# Nanobody mutations at the surface of a DUF7683 protein

The binding site on this DUF7683 domain-containing protein from Gammaproteobacteria mixes aromatic rings, charged side chains and exposed backbone. A binder must cover the nonpolar surfaces while compensating polar groups for the water they lose.

Target sequence: MIDFKYKVRRYIAEYSEETEELIAEHELIDFDLNKFKIEFGEINPEQPMFGCYPISPSNISFLEKYLGNELKWDFQKSSFFVEARAI

Starting nanobody (VHH): QVQLVESGGALVQPGGSLRLSCAASGFTLKYYSMRWYRQAPGKEREWVAYIRAGGTYTSYEDSVKGRFTISRDDARNTVYLQMNSLKPEDTAVYYCAKLIFGEPDGLVDSWGQGTQVTVSS

Predicted starting complex, target first:
């Protein structure tokens, strides 16, 4: 059961591996919670994926379906996470 | 179902060290950001340390920076707070907290019951 108590924006957060600072947020369009939970292994029915979910290269083809613009994936330079923030 | 259990609090002398543990159950720790808070008698609960989900990014309240280190062991579903160079003003009940969101100033979803740290001669 998913709790929609909060209105949220869903995005990919990009952090520098060198400085650990946030470089960018890349909006996810048409976010589908059930499909994302399967892809990222969130099996708890009460968790709405509001945490930070690490992205690996194996997730790229799934994620690109939900990106409006091509994202440059450089895992040597950056780390990437699926995140949420309250609106 | 989400449960956080802190342990490791003790009475120590100034200058001493303690390591606090927060055992998590009911969720997979690695996907969630965690914080330590503390509450001294008669004071409001205050933020102490933050560790981001899935990574090593950490941040600290100014008064503990350089003395306290937050860490996580996602395989053991446990968060730690290493406290060095303890001062009497560090005396408080220490709580770990699971955040709702991954951002550093996110809302707390769940609290532990706390563990007492007392620093006195």
């Amino acid at each position: 059961m998913i709790d929609f108590k909060y209105k949220v924006r869903r995005y990919i957060a990009e952090y520098s591996e060198e400085t650990e600072e946030l470089i960018a947020e890349h909006e996810l369009i048409d976010f589908d919670l059930n499909k994302f939970k399967i892809e990222f292994g969130e099996i708890n029915p009460e968790q709405p994926m509001f945490g930070c979910y690490p992205i690996s290269p194996s997730n790229i083809s799934f994620l690109e379906k939900y990106l409006g613009n091509e994202l440059k994936w450089d895992f040597q330079k950056s780390s990437f996470f699926v995140e949420a923030r309250a609106i | 179902q989400v449960q956080l259990v802190e342990s490791g609090g003790a009475l120590v002398q100034p200058g001493g060290s303690l390591r606090l543990s927060c055992a998590a159950s009911g969720f997979t720790l690695k996907y969630y950001s965690m914080r330590w808070y503390r509450q001294a008698p008669g004071k409001e609960r205050e933020w102490v340390a933050y560790i981001r989900a899935g990574g090593t990014y950490t941040s600290y309240e100014d008064s503990v920076k350089g003395r306290f280190t937050i860490s996580r062991d996602d395989a053991r579903n446990t968060v730690y707070l290493q406290m060095n160079s303890l001062k009497p003003e560090d005396t408080a009940v220490y709580y770990c907290a699971k955040l709702i969101f991954g951002e550093p100033d996110g809302l707390v979803d769940s609290w532990g019951q706390g563990t007492q740290v007392t620093v006195s001669s």

All structures and binding changes are computed, with no laboratory measurement. Numbering is sequential along each chain, and CDR1 to CDR3 are the nanobody's binding loops. Each mutant derives from, and is compared with, the current lead, initially the starting nanobody.

## p.Arg52Leu and p.Phe101Leu

Binder Arg52 (CDR2) rests against target Tyr15, while Phe101 (CDR3) covers target Tyr6, Val8, Phe50 and Ala84 to Ala86. The double change is predicted to hurt binding severely. No reliable pose emerges to explain why.

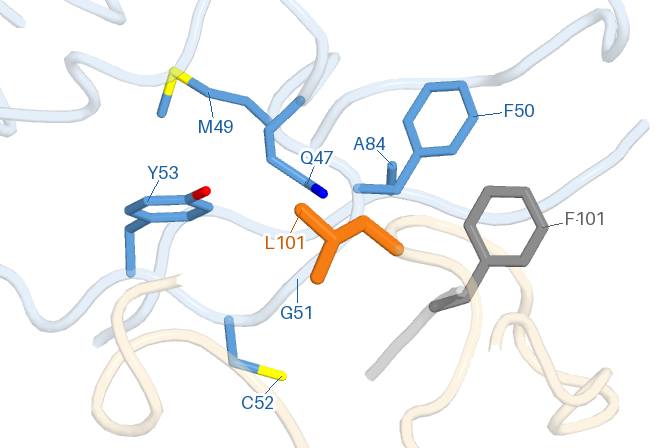
p.Phe101Leu is overlaid on the earlier pose, with the old side chain gray, the new orange, and target residues including Phe50, Cys52 and Ala84 blue. Here and below, any dashes link polar atoms that lie close in one sampled model; a bond that most other predictions lack is treated as absent in the text.

## p.Ser33Pro and p.Phe101Val

Binder Ser33 (CDR1), which grazes target Cys52, changes alongside Phe101. According to the model, the pair likely diminishes binding. Placement is uncertain, but proline's rigidity or valine's shorter reach could contribute.

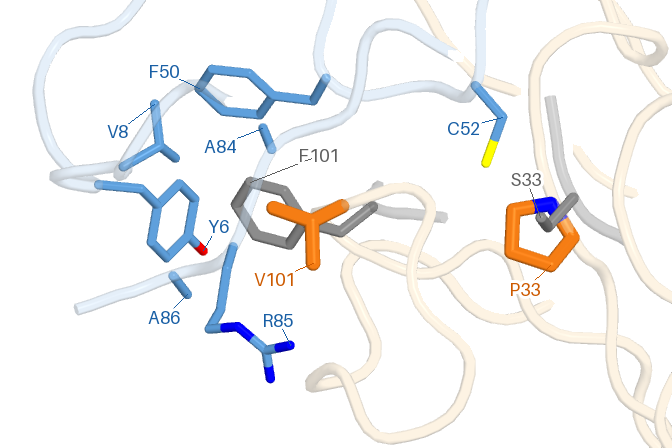
p.Phe101Val and p.Ser33Pro appear with target Tyr6, Phe50 and Cys52.

## p.Gly102Ser and p.Glu103Gly

In CDR3, Gly102 skims target Phe50 to Cys52, and Glu103 forms a salt bridge with target Arg85. The main point is that these mutations leave the predicted interaction essentially unchanged. Ser102 makes only light contacts and the bridge disappears, suggesting that it is dispensable here.

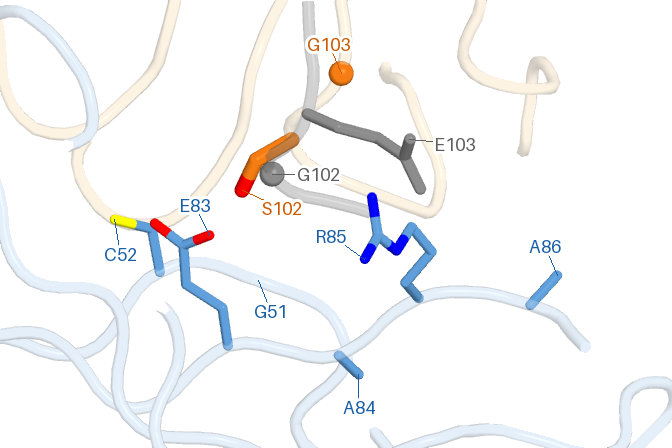
p.Gly102Ser and p.Glu103Gly appear with target Cys52, Glu83 and Arg85.

## p.Arg52Met and p.Phe101Val

These mutations replace binder side chains lying against target Tyr15 and the Phe50 patch, respectively. Afterward, the binder is expected to hold on much more loosely than the current lead. Its contacts are unresolved, although methionine's lack of charge may matter.

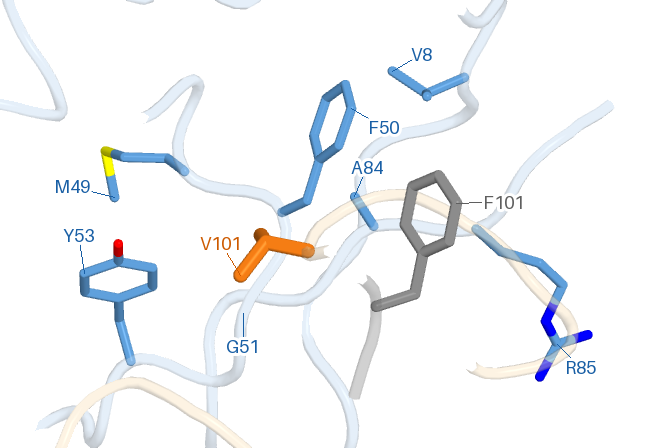
p.Phe101Val is overlaid on the earlier pose beside target Val8, Phe50 and Ala84.

## p.Lys98His and p.Phe101Leu

Binder Lys98, which brushes target Gln47, changes with Phe101. This pair within CDR3 disfavors modelled binding, and no dependable pose results. The penalty is milder than when p.Arg52Leu accompanies p.Phe101Leu, hinting that Arg52 matters more than Lys98.

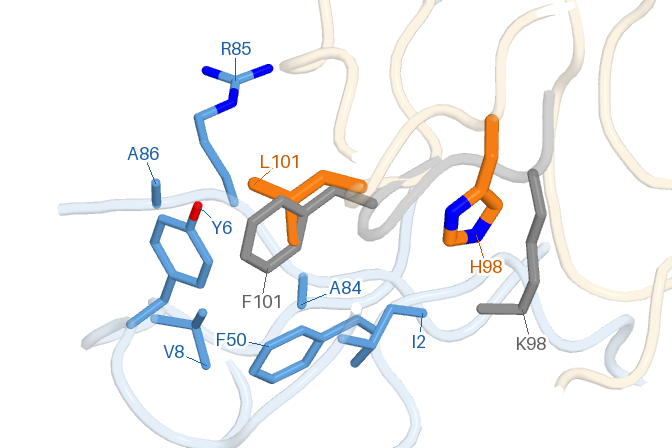
p.Phe101Leu and p.Lys98His appear with target Tyr6, Phe50 and Ala86.

## p.Gly54Phe and p.Ile100Leu

Binder Gly54 (CDR2) scarcely reaches target Pro54 and Phe81, while Ile100 (CDR3) sits against target Tyr6 and Phe50. The change helps predicted binding, and both mutations are carried forward.

Binder Phe54 now covers target Pro54 and Phe81, and Leu100 keeps isoleucine's partners, although Phe101 loses target Tyr6. Added nonpolar burial plausibly explains the gain, but neither mutation is tested alone.

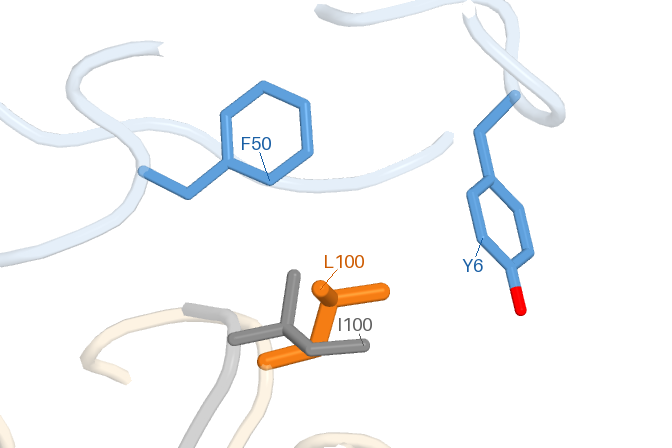
p.Ile100Leu appears with target Tyr6 and Phe50.

## p.Arg52Ile and p.Phe101Leu

In the current lead, Arg52 touches target Tyr15 and hydrogen-bonds to the target's Glu20 backbone, while Phe101 still covers the Phe50 patch. The model indicates that these mutations likely diminish binding sharply. The pose is uncertain, but isoleucine's side chain cannot supply arginine's hydrogen bond.

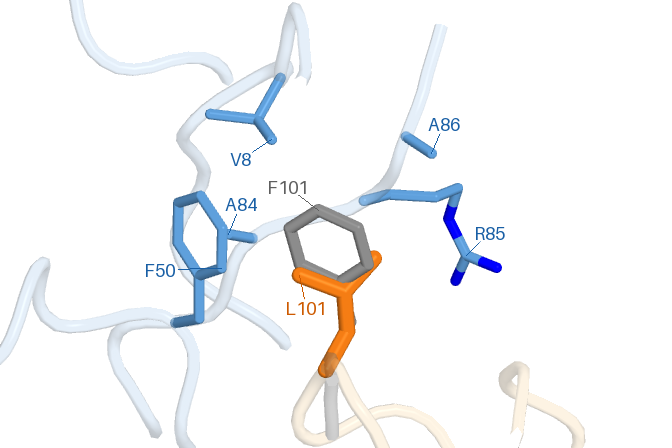
p.Phe101Leu appears with target Val8, Phe50 and Ala84 to Ala86.

## p.Thr56Ser, p.Leu100Ile, p.Phe101Gly and p.Gly102Ser

Binder Thr56 (CDR2) hydrogen-bonds to target Glu20. Leu100 and Phe101 lie against target Phe50, whose backbone pairs with Gly102. The key finding is that the set strengthens the predicted interaction, and this mutant becomes the current lead.

Gly101 takes over the backbone pairing, Ser102 bonds to target Glu83, and Ile100 reaches target Ala86. Target Glu20 gains a backbone hydrogen bond from Ser56 and a salt bridge from Arg52. Removing the ring may let CDR3 exchange bulk for better polar contacts.

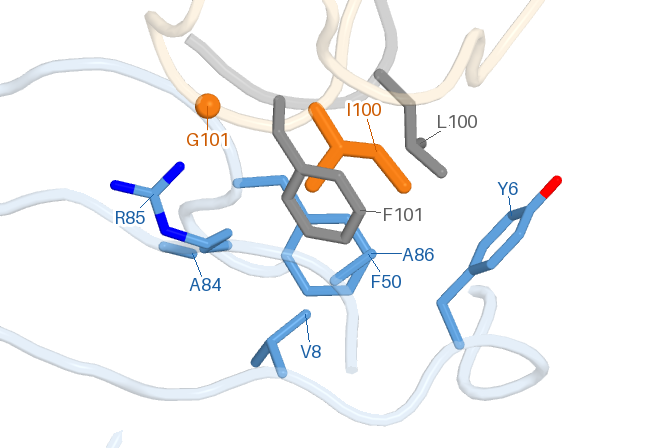
p.Phe101Gly and p.Leu100Ile appear with target Tyr6, Phe50 and Ala86.

## p.Ser102Gly and p.Leu107Glu

In CDR3, Ser102 bonds to target Glu83, and Leu107 touches target Tyr6 and Ala86. After these mutations, the binder is predicted to hold on more tightly than the current lead, so both are kept.

Gly102 engages target Glu83 through its backbone, and Glu107 retains target Ala86. Ile100 trades target Ala86 for Ala84 and Arg85, while Glu103 bonds to target Tyr15. Consecutive glycines may help the loop settle against the strand.

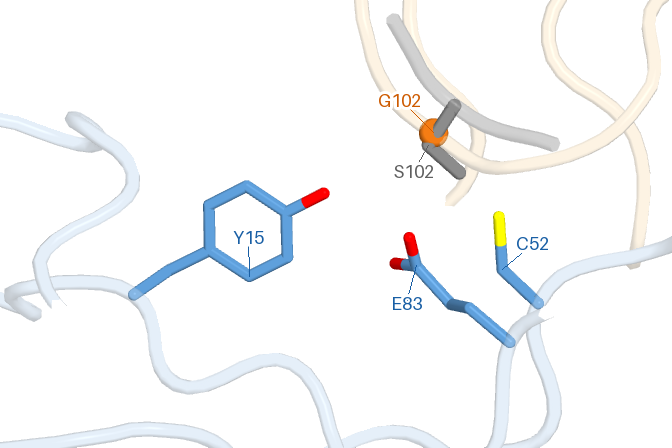
p.Ser102Gly appears with target Tyr15, Cys52 and Glu83.

## p.Ser56Arg and p.Gly101Leu

Binder Ser56 bonds to target Glu20, and Gly101 pairs with the backbones of target Phe50 and Ala84. These mutations within the binding loops strongly disfavor computed binding. Both new residues replace hydrogen bonds with packing, and Gly102 loses its bond to target Glu83. Packing apparently cannot repay those losses.

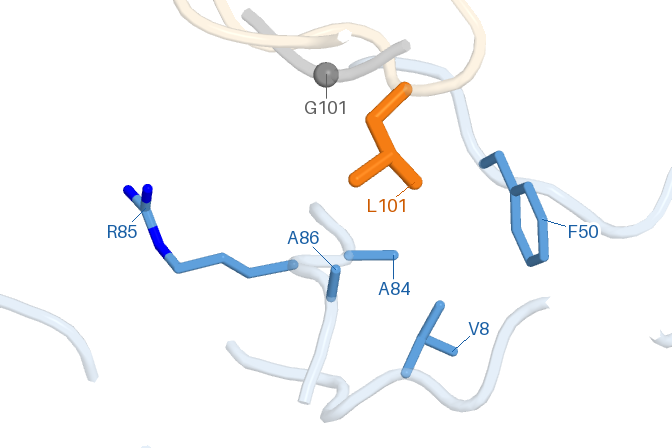
p.Gly101Leu appears with target Phe50 and Ala84, the old binder overlaid on the new pose.

## p.Ser56Asp, p.Tyr57Arg, p.Gly102Ser and p.Glu107Ile

Binder Ser56 bonds to target Glu20, which Tyr57 grazes, while Gly102 and Glu107 meet target Glu83 and Ala86, respectively. The combined change hurts predicted binding. Arg57 gains a salt bridge to target Glu21, but Asp56 disengages and Gly101 loses its bond to target Ala84. Repulsion between Asp56 and target Glu20 may contribute.

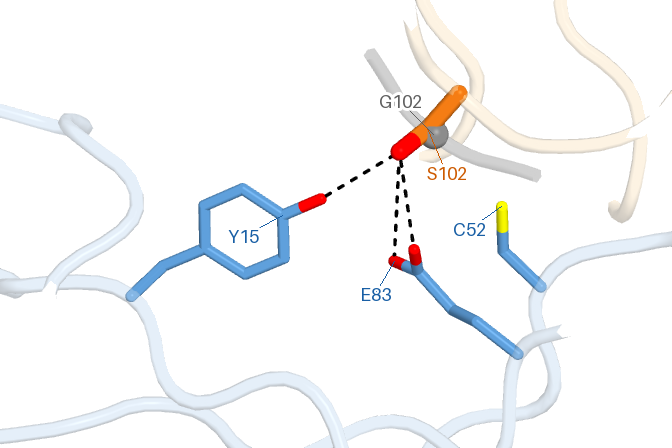
p.Gly102Ser appears with target Tyr15, Cys52 and Glu83.

## p.Gly26Ala, p.Phe54Tyr, p.Asp105Asn and p.Asp109Arg

The backbone of binder Gly26 (CDR1) bonds to target Asn44 and Gln47, and Phe54 covers target Pro54 and Phe81. In CDR3, Asp105 pairs with target Arg85, and Asp109 skims target Lys5, Tyr6 and Phe50. By the model's account, the set likely diminishes binding.

Tyr54 preserves the packing and Arg109 adds some. However, Ala26 loses the hydrogen bonds and Asn105 the salt bridge, which may explain the decline.

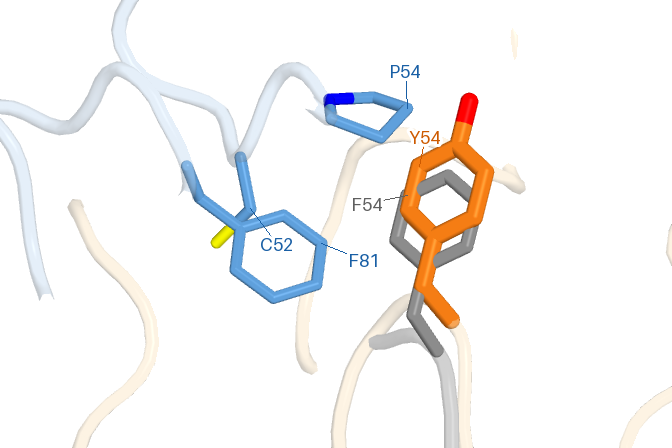
p.Phe54Tyr appears with target Cys52, Pro54 and Phe81.

## p.Tyr31Trp and p.Glu107Trp

Binder Tyr31 (CDR1) touches target Tyr53 and Pro54 and pairs with the target's Cys52 backbone, while Glu107 meets target Ala86. The upshot is that the predicted interaction stays about the same. Trp31 keeps the backbone bond and Trp107 adds target Tyr6, suggesting room for bulk without a clear reward.

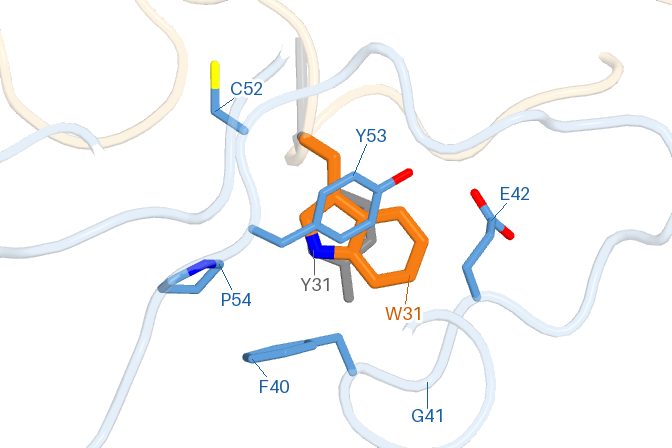
p.Tyr31Trp appears with target Gly41, Glu42, Cys52 and Tyr53.

## p.Ile100Thr and p.Gly102Pro

Binder Ile100 nestles among target Tyr6, Phe50, Ala84 and Arg85, and Gly102 bonds to target Glu83. After mutation, the modelled binder holds on far more loosely than the current lead. The pose shifts, Thr100 makes only glancing contact, and Gly101 loses its bond to target Phe50. Threonine's polarity and proline's missing amide hydrogen are both plausible causes.

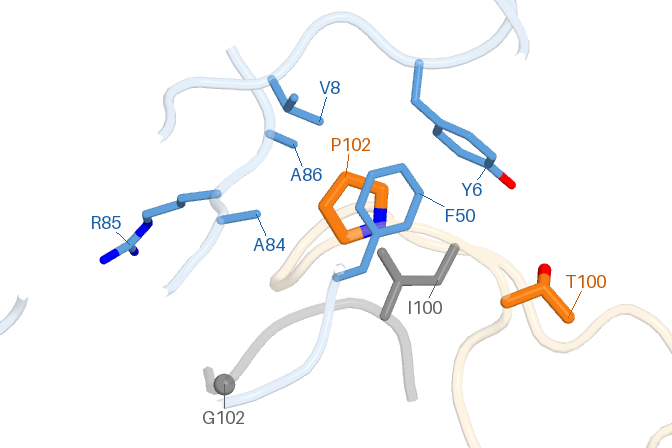
p.Gly102Pro and p.Ile100Thr appear with target Tyr6 and Phe50, the old binder overlaid on the new pose.

## p.Gly102Asn and p.Glu103Asn

Binder Gly102 and Glu103 hydrogen-bond to target Glu83 and Tyr15, respectively. These mutations within CDR3 have a roughly neutral influence on predicted binding. Asn102 bonds to both partners, perhaps compensating as Asn103 largely withdraws.

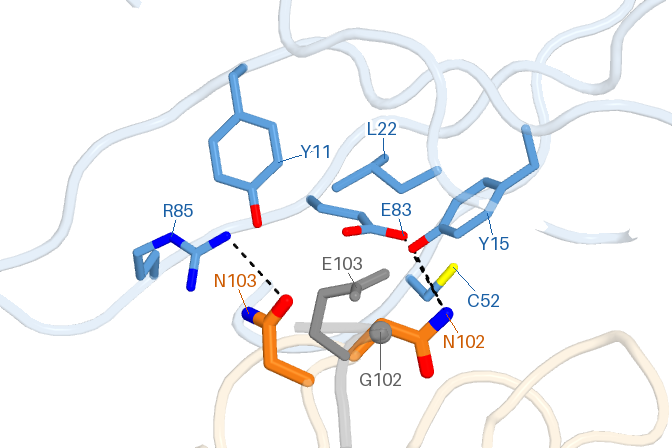
p.Gly102Asn and p.Glu103Asn appear with target Tyr15, Glu83 and Arg85.

## p.Gly26Asn, p.Gly101Glu, p.Glu107Phe and p.Asp109Phe

Both binder glycines make backbone hydrogen bonds, while Glu107 touches target Ala86 and Asp109 skims the Phe50 patch. The change is predicted to hurt binding greatly. Asn26 loses the bond to target Gln47, and Glu101 pairs with target Ala86 instead of Phe50 and Ala84. This altered pairing may outweigh the packing added by Phe109.

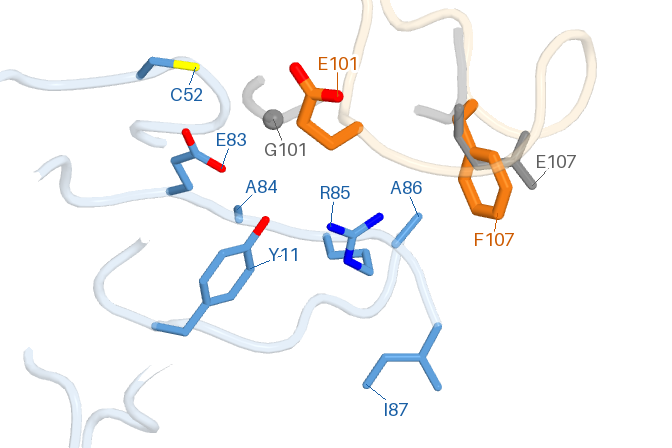
p.Gly101Glu and p.Glu107Phe appear with target Glu83 to Ile87.

## p.Tyr31Ile, p.Glu103Ile, p.Glu107Leu and p.Asp109Trp

Binder Tyr31, Glu103 and Glu107 contact target Tyr53, Tyr15 and Ala86, respectively, and Asp109 grazes target Tyr6. The model suggests that this set likely has little effect on binding. Ile31 keeps the backbone bond to target Cys52, and Trp109 spreads over target Asp3, Tyr6, Pro48 and Phe50. Hydrogen bonds lost at binder positions 26 and 103 may cancel that gain.

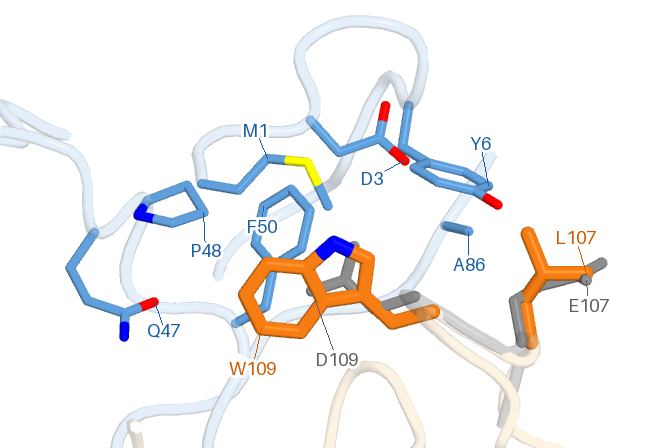
p.Asp109Trp and p.Glu107Leu appear with target Tyr6, Pro48, Phe50 and Ala86.

## p.Phe27Arg and p.Glu103Val

Binder Phe27 (CDR1) brushes target Gln47, while Glu103 engages target Tyr15, Leu22 and Arg85. The central result is a greatly weakened predicted interaction. No trustworthy pose remains. Because other replacements of Glu103 are tolerated, disruption of CDR1 is a possible but unproven cause.

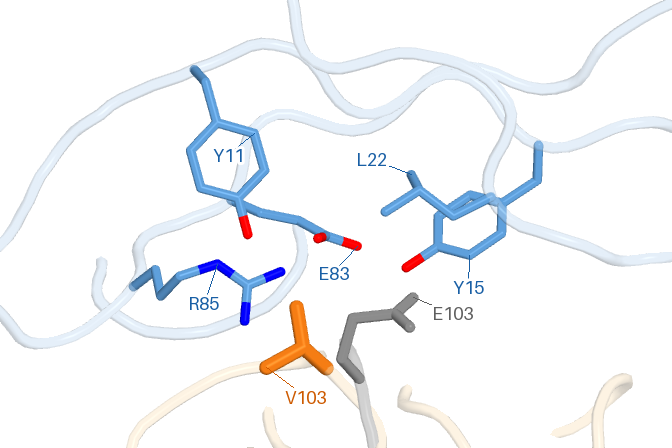
p.Glu103Val appears with target Tyr15, Leu22 and Arg85.

## p.Tyr32Phe and p.Gly102Leu

Binder Tyr32 (CDR1) bonds to target Gln47 and rests on target Phe50 and Gly51, while Gly102 bonds to target Glu83. With both replaced, the binder is expected to hold on much more loosely than the current lead. Contacts cannot be assigned, but the missing hydroxyl or crowding by leucine could be responsible.

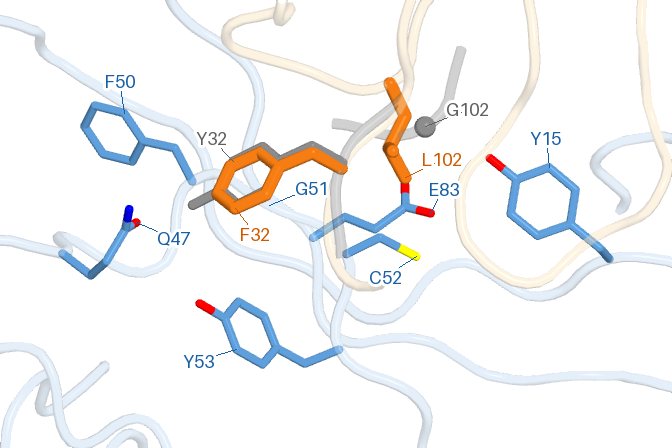
p.Tyr32Phe and p.Gly102Leu appear with target Gln47, Phe50 and Glu83.

## The resulting design and the target's preferences

The best design of the series carries p.Gly54Phe, p.Thr56Ser, p.Phe101Gly and p.Leu107Glu, with positions 100 and 102 back at their starting residues. Its predicted binding is far better than that of the start, and its interface is modelled with moderate confidence.

Final sequence: QVQLVESGGALVQPGGSLRLSCAASGFTLKYYSMRWYRQAPGKEREWVAYIRAFGSYTSYEDSVKGRFTISRDDARNTVYLQMNSLKPEDTAVYYCAKLIGGEPDGEVDSWGQGTQVTVSS

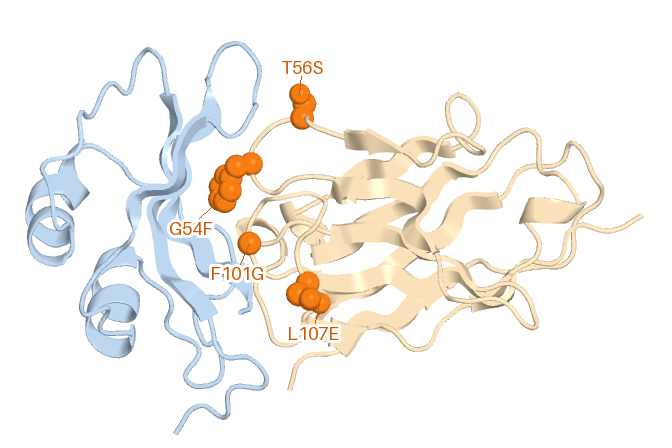
The whole complex shows the target in pale blue and the binder in pale orange, with side chains that differ from the start as orange spheres.

Because mutations always occur in groups, preferences at single positions are inferences. In CDR3, the predictions favor a nonpolar residue at 100 against target Tyr6 and Phe50, followed by Gly101 pairing with the target backbone. Position 102 suits glycine or a small polar residue that bonds to target Glu83, and Asp105 complements target Arg85.

In CDR2, they favor Arg52 and a small hydroxyl residue at 56 beside target Glu20, with an aromatic ring at 54 over target Pro54 and Phe81. In CDR1, they favor keeping Gly26, Phe27 and Tyr32 near target Gln47. Binder positions 31, 103, 107 and 109 appear more permissive.

The predictions argue against nonpolar replacements for Arg52, charge at 56, leucine, valine or glutamate at 101, proline or leucine at 102, and extra packing that displaces the backbone hydrogen bonds of CDR3.